The target is a PUA domain-containing protein from Thermoprotei.

Target sequence: MVQRPSPKTLARLRAIADYQFFPGAGEVLVPDNARVLVSRNTGRVRAVVGDMGILASIRASDYRYILRYPGARLLHASTEPPLLRVFVANEVADEIRRGGNLFARHVLYIDEDLRPWDEVLIVDEDDRLCGVGRLLLSPSEILYFTRGVAVLTRDSEWSGGGVEG

Starting nanobody, numbered sequentially along the chain: EVQLVESGGGLVQPGGSLTLSCAASGFTFSSDSMAWYRQAPGKKRELVAAISSLGNPFYMDSVKGRFTISRDNAKNSVYLQMNSLRAEDTAVYYCARGATRRRAFASWGQGTLVTVSS

Here is the predicted structure of the unmutated complex.
Amino acid sequence: MVQRPSPKTLARLRAIADYQFFPGAGEVLVPDNARVLVSRNTGRVRAVVGDMGILASIRASDYRYILRYPGARLLHASTEPPLLRVFVANEVADEIRRGGNLFARHVLYIDEDLRPWDEVLIVDEDDRLCGVGRLLLSPSEILYFTRGVAVLTRDSEWSGGGVEG
Amino acid sequence: EVQLVESGGGLVQPGGSLTLSCAASGFTFSSDSMAWYRQAPGKKRELVAAISSLGNPFYMDSVKGRFTISRDNAKNSVYLQMNSLRAEDTAVYYCARGATRRRAFASWGQGTLVTVSS
Repeated sequence: MVQRPSPKTLARLRAIADYQFFPGAGEVLVPDNARVLVSRNTGRVRAVVGDMGILASIRASDYRYILRYPGARLLHASTEPPLLRVFVANEVADEIRRGGNLFARHVLYIDEDLRPWDEVLIVDEDDRLCGVGRLLLSPSEILYFTRGVAVLTRDSEWSGGGVEG
Repeated sequence: EVQLVESGGGLVQPGGSLTLSCAASGFTFSSDSMAWYRQAPGKKRELVAAISSLGNPFYMDSVKGRFTISRDNAKNSVYLQMNSLRAEDTAVYYCARGATRRRAFASWGQGTLVTVSS
């Protein structure tokens, strides 16, 4: 059920984002005009919905945000490098835009504060957003060993965007 | 309290070289990533090159092979060696302390003007 959040709910949702991402992320990811998808069974917020679709969902088990591309665009536009970012070689950037996973050998640069299982912004060599997903390897594992899948891409610039339940 | 002071800008002919320097103070320099940005008149400020706290460099595509970023943690300094300069490299160049999770905003210097003109 999509509805306007109460002021108390809005403040809580913003605090979660501030803790998970950075101080101030809440006002970006949960803007004043945001709506929320609420579970009828539990009354819990399952997703934050903006003008361009679902910005993020909220994982029931640990209450962490799971970003969709529209939410990733808001965070990208409001932050400066290297915060939250994984930089990929331009030669594979279009594969990421199509939803492909990111391999460690193609990572050129990365926010050193990121940790496995963080939500990350995948950007090209010009800091243009390509996709969003879950980091699987630490920054040092990615840059030093250059093996394996670095990011499981969840959503991307050229994948079909829309509200998902 | 954080200070970033750029120097080394000037007028240079196409194909020429310049070395930019940035002296940093007011924070633990060795722990932070550092970057150079540039802003041409009427354009947005754009990232040019970055260097991690461990010295791992990154370059935007248009400057690869021409620019080299480096840092000297003993001198709290960041450098940008710019070779094979082109007219489109004309901009004010800013030294920056990269944004982090704990400090979501970059810290900026005042900038140094680089003009590439025949």

All structures and outcomes here are computed predictions, with no experimental testing behind them.

The first variant changes alanine 104 to proline in the binder's CDR3, where the alanine rests against target Phe22. Here's what the replacement does to this binder: it raises predicted affinity. Proline keeps the same contact. Its ring offers more nonpolar surface to the aromatic side chain and restricts the backbone, so it may help hold the loop in shape. This becomes the working design.

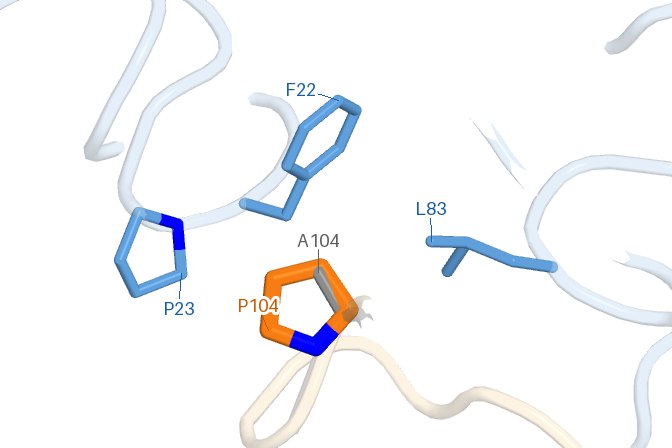
Alanine 104 to proline beside target Phe22, Pro23 and Leu83, with the old side chain gray, the new one orange and target residues blue. In every panel, a dashed line is a polar contact in that particular model; the text follows the consensus of the predictions, so the two can differ.

Next, phenylalanine 58 to histidine in CDR2 comes with alanine 106 to tyrosine in CDR3. The phenylalanine sits against target Phe87, Leu108, Tyr109 and Glu125, while the alanine only grazes target Glu80. This variant is predicted to bind less tightly than the working design. His58 keeps those neighbors and hydrogen bonds to the target's Glu125 backbone. Tyr106 lies against target Glu80 and Pro81, bonding to the latter's backbone, while binder Trp108 loses Glu80. A polar ring in a largely hydrophobic patch could be the cost, as could the lost tryptophan contact. Neither replacement is kept.

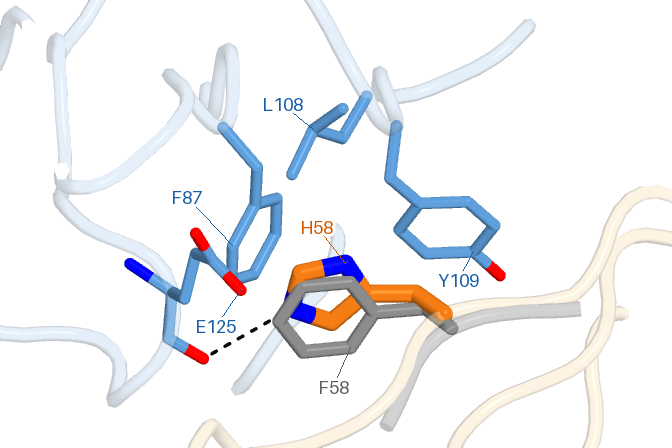
Phenylalanine 58 to histidine among target Phe87, Leu108, Tyr109 and Glu125.

Alanine 106 to arginine changes the light contact with target Glu80 on its own. Relative to the working design, it seems to strongly disfavor complex formation in the model. Arginine makes a salt bridge with Glu80, but binder Trp108 again loses that residue, and binder Arg101 loses target Phe21 and Phe22. Both large side chains tried here may be crowding their neighbors, so alanine stays.

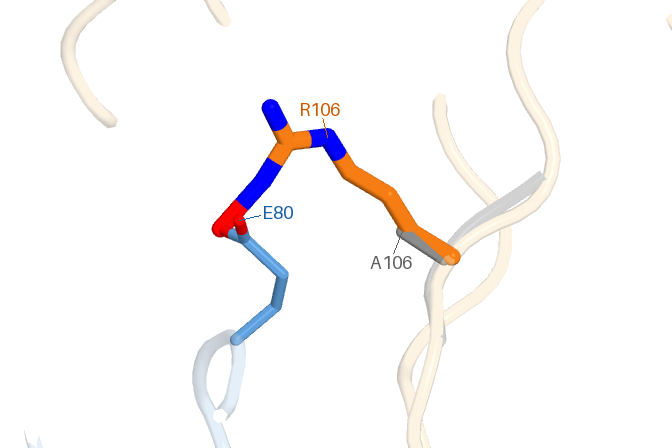
Alanine 106 to arginine next to target Glu80.

Proline 57 to threonine in CDR2 is paired with phenylalanine 105 to tyrosine in CDR3. Neither original residue has a steady target contact. Here the pair raises predicted binding. Thr57 only brushes target Leu108 and Tyr109, and Tyr105 has no consistent partner, but binder Ser52, Leu54 and Asn56 now engage target Glu112 in place of Ser53. Removing proline may let CDR2 settle differently, though the two effects can't be separated. Both carry forward.

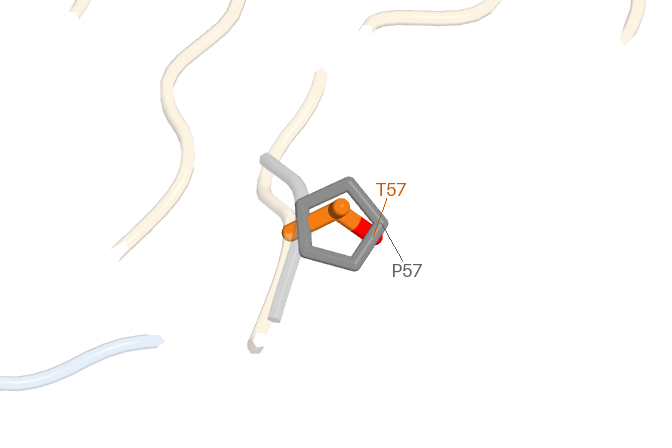
Proline 57 to threonine, with no target residue close enough to draw.

Arginine 103 to histidine alters a CDR3 residue with no lasting target contact. After this replacement, the binder is expected to hold on about as tightly as the working design does. Histidine finds no partner either, which probably explains the tolerance, although other contacts shuffle and binder Arg102 gains a salt bridge with target Asp113. Arg103 is retained.

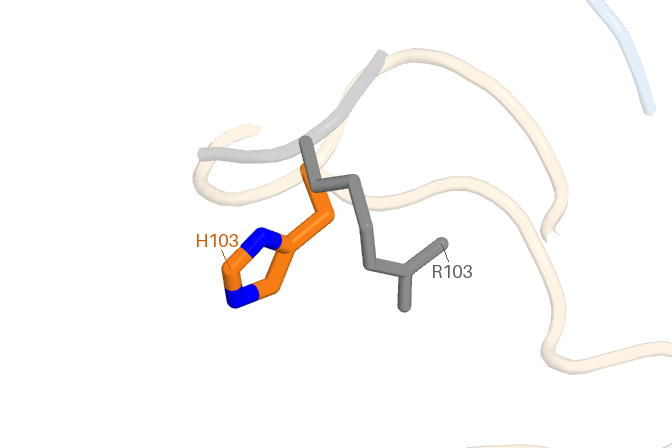
Arginine 103 to histidine, with no target residue near enough to show.

The next variant combines serine 52 to glutamine with arginine 101 to valine. In CDR2, the serine hydrogen bonds to target Tyr109 and Glu112. In CDR3, the arginine bonds to the backbone of target Gln20 and Phe21 and leans on Phe22. Here's what the pair does: it sharply lowers predicted affinity. The binder shifts, with Gln52 still reaching Tyr109 and Glu112, and Val101 meeting target Phe22, Leu83 and Asp113. Valine's side chain cannot supply arginine's hydrogen bonds, a plausible cause, though the bulkier glutamine may contribute. Both are dropped.

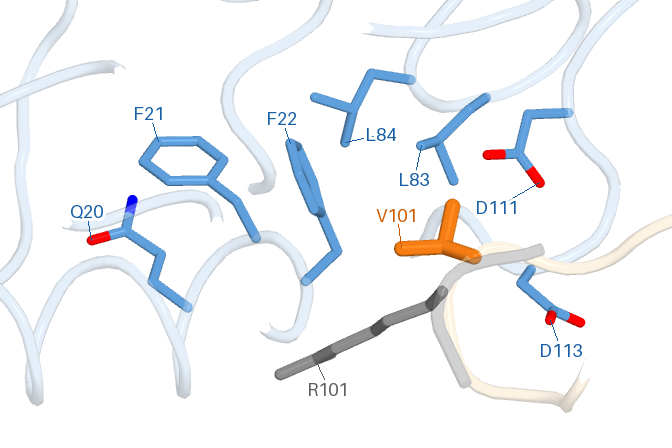
Arginine 101 to valine, with target residues including Gln20, Phe21, Phe22, Leu83 and Asp113.

Leucine 54 to isoleucine, at a CDR2 contact with target Glu112, comes with arginine 101 to tryptophan, at the contact with target Gln20 through Phe22. This variant is predicted to bind far less tightly than the working design. No reliable bound arrangement emerges, so there are no new contacts to interpret. Losing the arginine is the suspect shared with the previous variant, and neither replacement is kept.

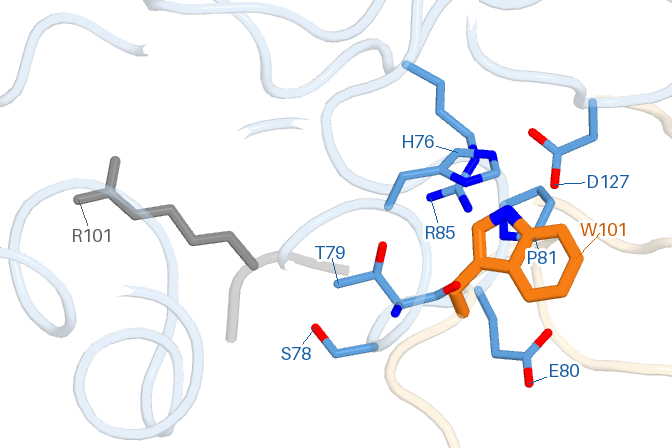
Arginine 101 to tryptophan, overlaid on the earlier design's pose near target His76, Glu80, Arg85 and Asp127.

Leucine 54 to valine and threonine 57 to valine both fall in CDR2, where the leucine touches target Glu112 and the threonine skims target Leu108 and Tyr109. Relative to the working design, they seem to leave modelled complex formation about the same. Both valines make only glancing contacts, and binder Phe58 loses Leu108. These peripheral sites apparently tolerate small nonpolar side chains, but the working design is unchanged.

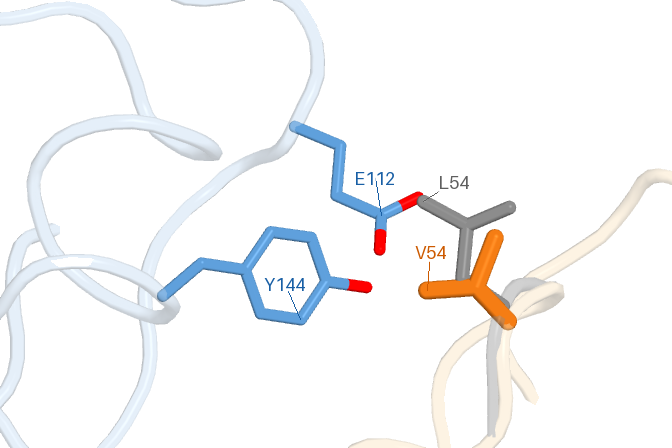
Leucine 54 to valine near target Glu112 and Tyr144.

Phenylalanine 58 to leucine comes with glycine 98 to alanine. The phenylalanine covers target Phe87, Leu108, Tyr109 and Glu125, and the CDR3 glycine just reaches target Pro81 and Pro82. Here the pair keeps predicted binding roughly steady. Leu58 retains only Phe87 and Tyr109, and Ala98 grazes Pro82, while binder Ser33 and Tyr37 gain hydrogen bonds to target Glu112 and the Pro81 backbone, respectively. Gains may offset losses, and neither replacement is adopted.

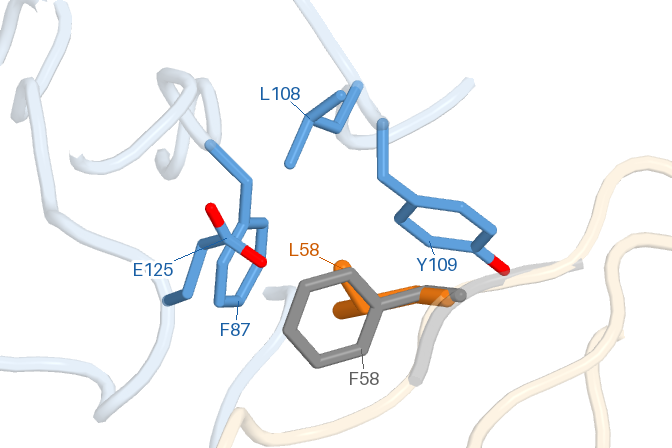
Phenylalanine 58 to leucine among target Phe87, Leu108, Tyr109 and Glu125.

Alanine 50 to valine changes a CDR2 residue lying against target Tyr109. After the replacement, the binder is expected to hold on more loosely than the working design does. Valine still touches Tyr109, but binder Ser52 loses its backbone hydrogen bond to that residue, amid other gains and losses. The branched side chain may need more room than this spot allows, so alanine remains.

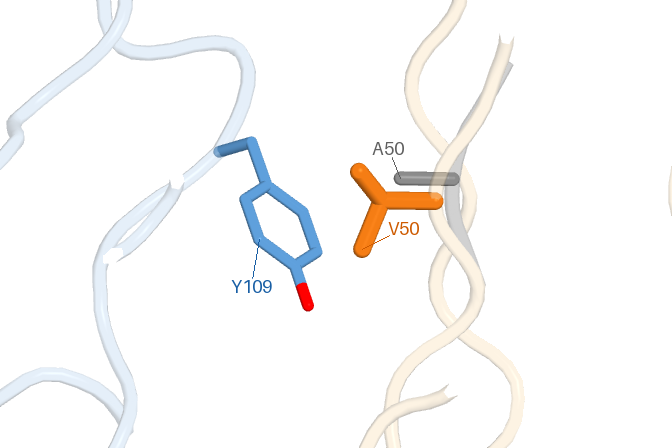
Alanine 50 to valine against target Tyr109.

Threonine 57 to proline is combined with glycine 98 to alanine. The threonine lightly touches target Leu108 and Tyr109, and the glycine target Pro81 and Pro82. Here's what this does to the binder: it lowers computed affinity. Pro57 keeps the faint contacts and Ala98 settles against Pro82, but binder Ser52 loses its hydrogen bond to target Glu112. Since Ala98 also appears in a neutral variant, proline's constraint on CDR2 is the likelier cause. The pair is set aside.

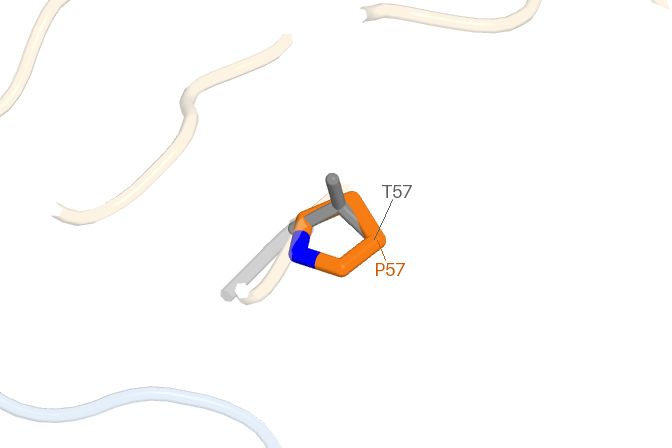
Threonine 57 to proline, with no target residue within drawing distance.

Arginine 101 to leucine changes only the residue that bonds to the backbone of target Gln20 and Phe21 and rests on Phe22. This variant is predicted to bind much less tightly than the working design and is discarded. It cannot be placed on the target with confidence. The loss now traces to this position alone, suggesting that aliphatic bulk cannot substitute for arginine's charged, hydrogen-bonding tip.

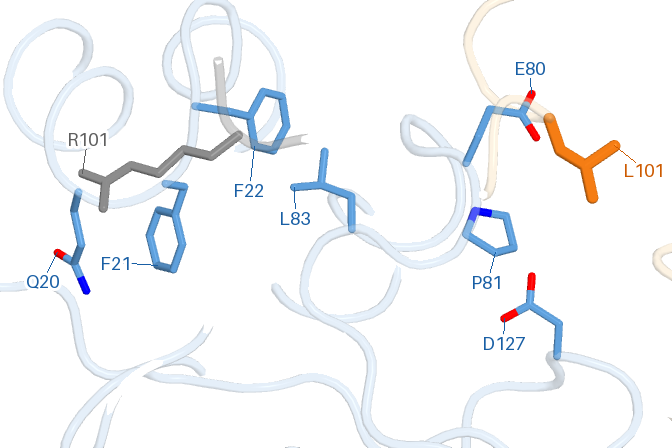
Arginine 101 to leucine, overlaid on the earlier design's pose with target residues including Gln20, Phe21 and Phe22.

Arginine 101 to phenylalanine puts an aromatic ring at that same contact with target Gln20 through Phe22. Relative to the working design, it seems to heavily disfavor complex formation in the prediction. Again there is no trustworthy bound structure. Every hydrophobic replacement tried here fares badly, which points to a need for arginine's reach, charge or hydrogen bonding. Arg101 stays.

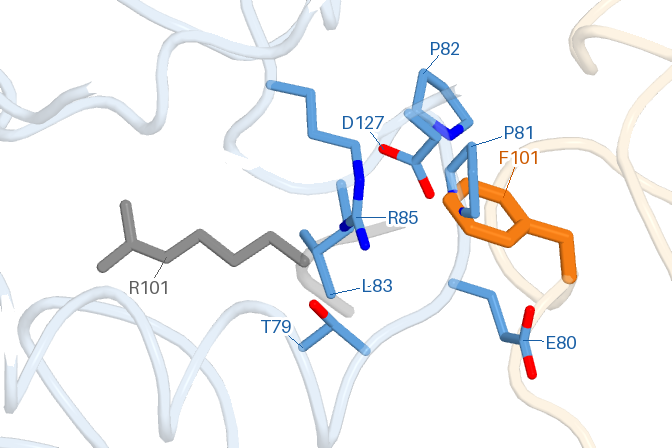
Arginine 101 to phenylalanine, overlaid on the earlier design's pose near target Glu80, Pro81, Leu83 and Asp127.

Leucine 54 to arginine is paired with glycine 98 to alanine. The leucine lies against target Glu112, while the glycine skims target Pro81 and Pro82. Here the pair raises predicted binding. Arg54 rests on target Tyr144, with no salt bridge to Glu112, and Ala98 sits against Pro82. Binder Ser33 and Ser53 take over hydrogen bonding to Glu112 from Ser52 and Asn56, and binder Tyr37 bonds to the Pro81 backbone. Arginine suits an aromatic neighbor and may be what distinguishes this from the other Ala98 variants, but neither replacement is tested alone. Both enter the working design.

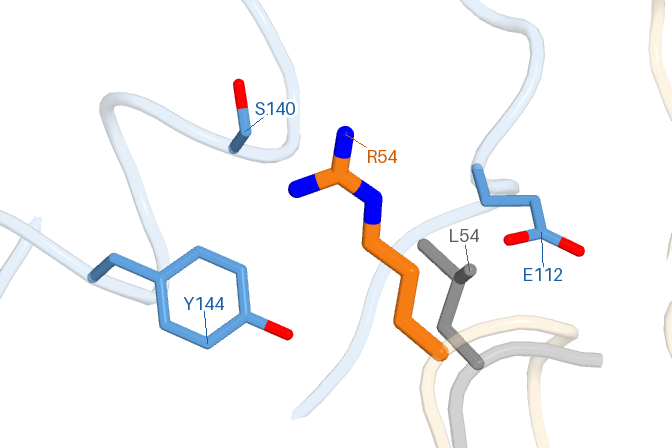
Leucine 54 to arginine near target Glu112, Ser140 and Tyr144.

Tyrosine 105 to phenylalanine acts on a residue that, in the current working design, touches target Pro23 and hydrogen bonds to its backbone. After the replacement, the binder is expected to hold on more loosely. Phenylalanine loses both interactions and merely brushes target Glu80. The side chains differ only by a hydroxyl, which probably anchors the ring beside Pro23, so tyrosine is kept.

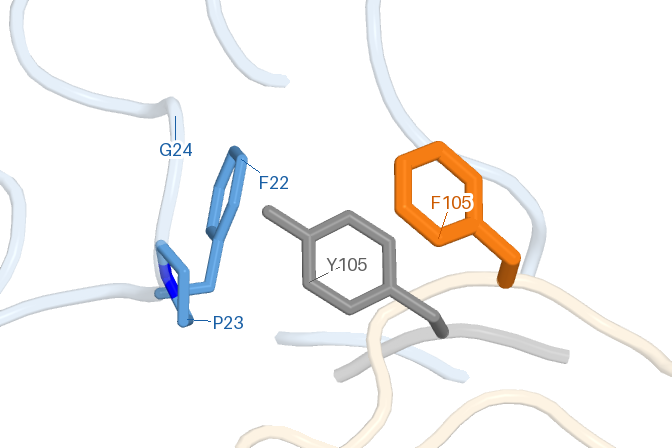
Tyrosine 105 to phenylalanine beside target Phe22, Pro23 and Gly24.

Serine 53 to arginine in CDR2 comes with threonine 100 to lysine in CDR3. The serine hydrogen bonds to target Glu112, while the threonine fits against target Asp111 and Asp113 and bonds to the latter. Here's what the pair does: it lowers predicted affinity. Arg53 forms salt bridges with Glu112 and Asp113, but Lys100 hardly reaches target Leu83 and Asp113. Binder Ser33 and Tyr37 lose their hydrogen bonds, and Arg54 leaves target Tyr144. Short polar residues may fit this acidic stretch better, though either replacement could be responsible. Neither is kept.

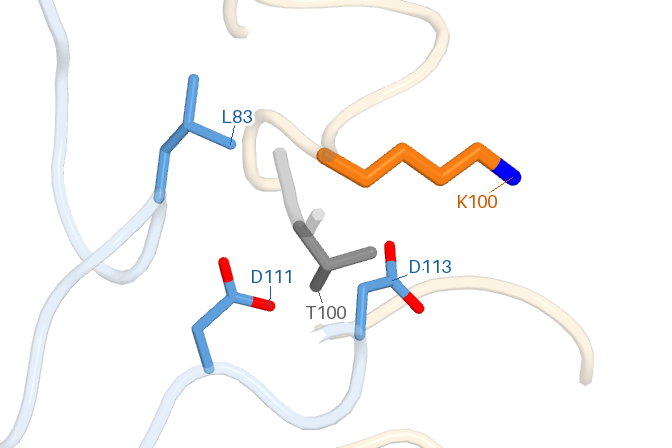
Threonine 100 to lysine near target Leu83, Asp111 and Asp113.

The best design overall carries leucine 54 to arginine, proline 57 to threonine, glycine 98 to alanine, alanine 104 to proline and phenylalanine 105 to tyrosine. It has a confidently modelled interface and is predicted to bind far better than the starting nanobody.

Final sequence: EVQLVESGGGLVQPGGSLTLSCAASGFTFSSDSMAWYRQAPGKKRELVAAISSRGNTFYMDSVKGRFTISRDNAKNSVYLQMNSLRAEDTAVYYCARAATRRRPYASWGQGTLVTVSS

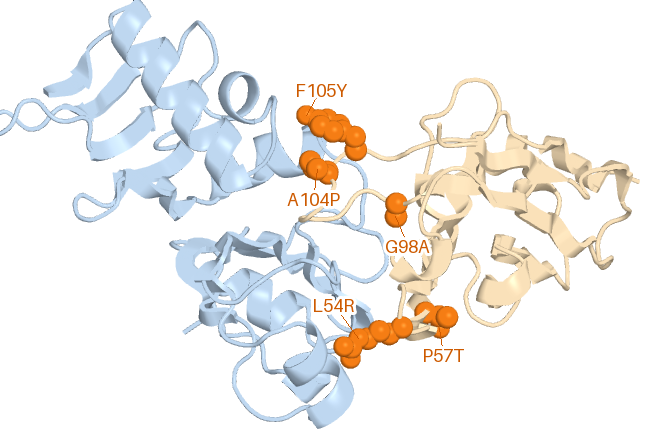
The whole final complex, with the target pale blue, the binder pale orange and side chains that differ from the start as orange spheres.

Against this target, the predictions most clearly favor arginine at binder position 101, which in the final complex bonds to the target's Gln20 backbone and contacts its Asp111, Asp113 and Leu114. Nearby, they favor proline at 104 against target Phe22 and Leu83, and tyrosine at 105 for its bond to target Pro23. The target's acidic stretch from Asp111 to Asp113 is met by small hydroxyl side chains at binder positions 33, 53 and 100, plus a salt bridge from Arg102.

The target's Phe87 and Tyr109 patch appears to suit a hydrophobic residue at binder position 58 and a small alanine at 50. Binder Arg54 and Ala98 are favored as a pair, resting on target Tyr144 and Pro82, respectively.

The predictions argue against hydrophobic replacements at 101, extra bulk at 50 or 106 and, less certainly, proline at 57 or histidine at 58. They also caution against adding positive charge simply because the target surface is acidic: both variants whose new arginine forms a salt bridge lose other contacts and are predicted to bind more weakly.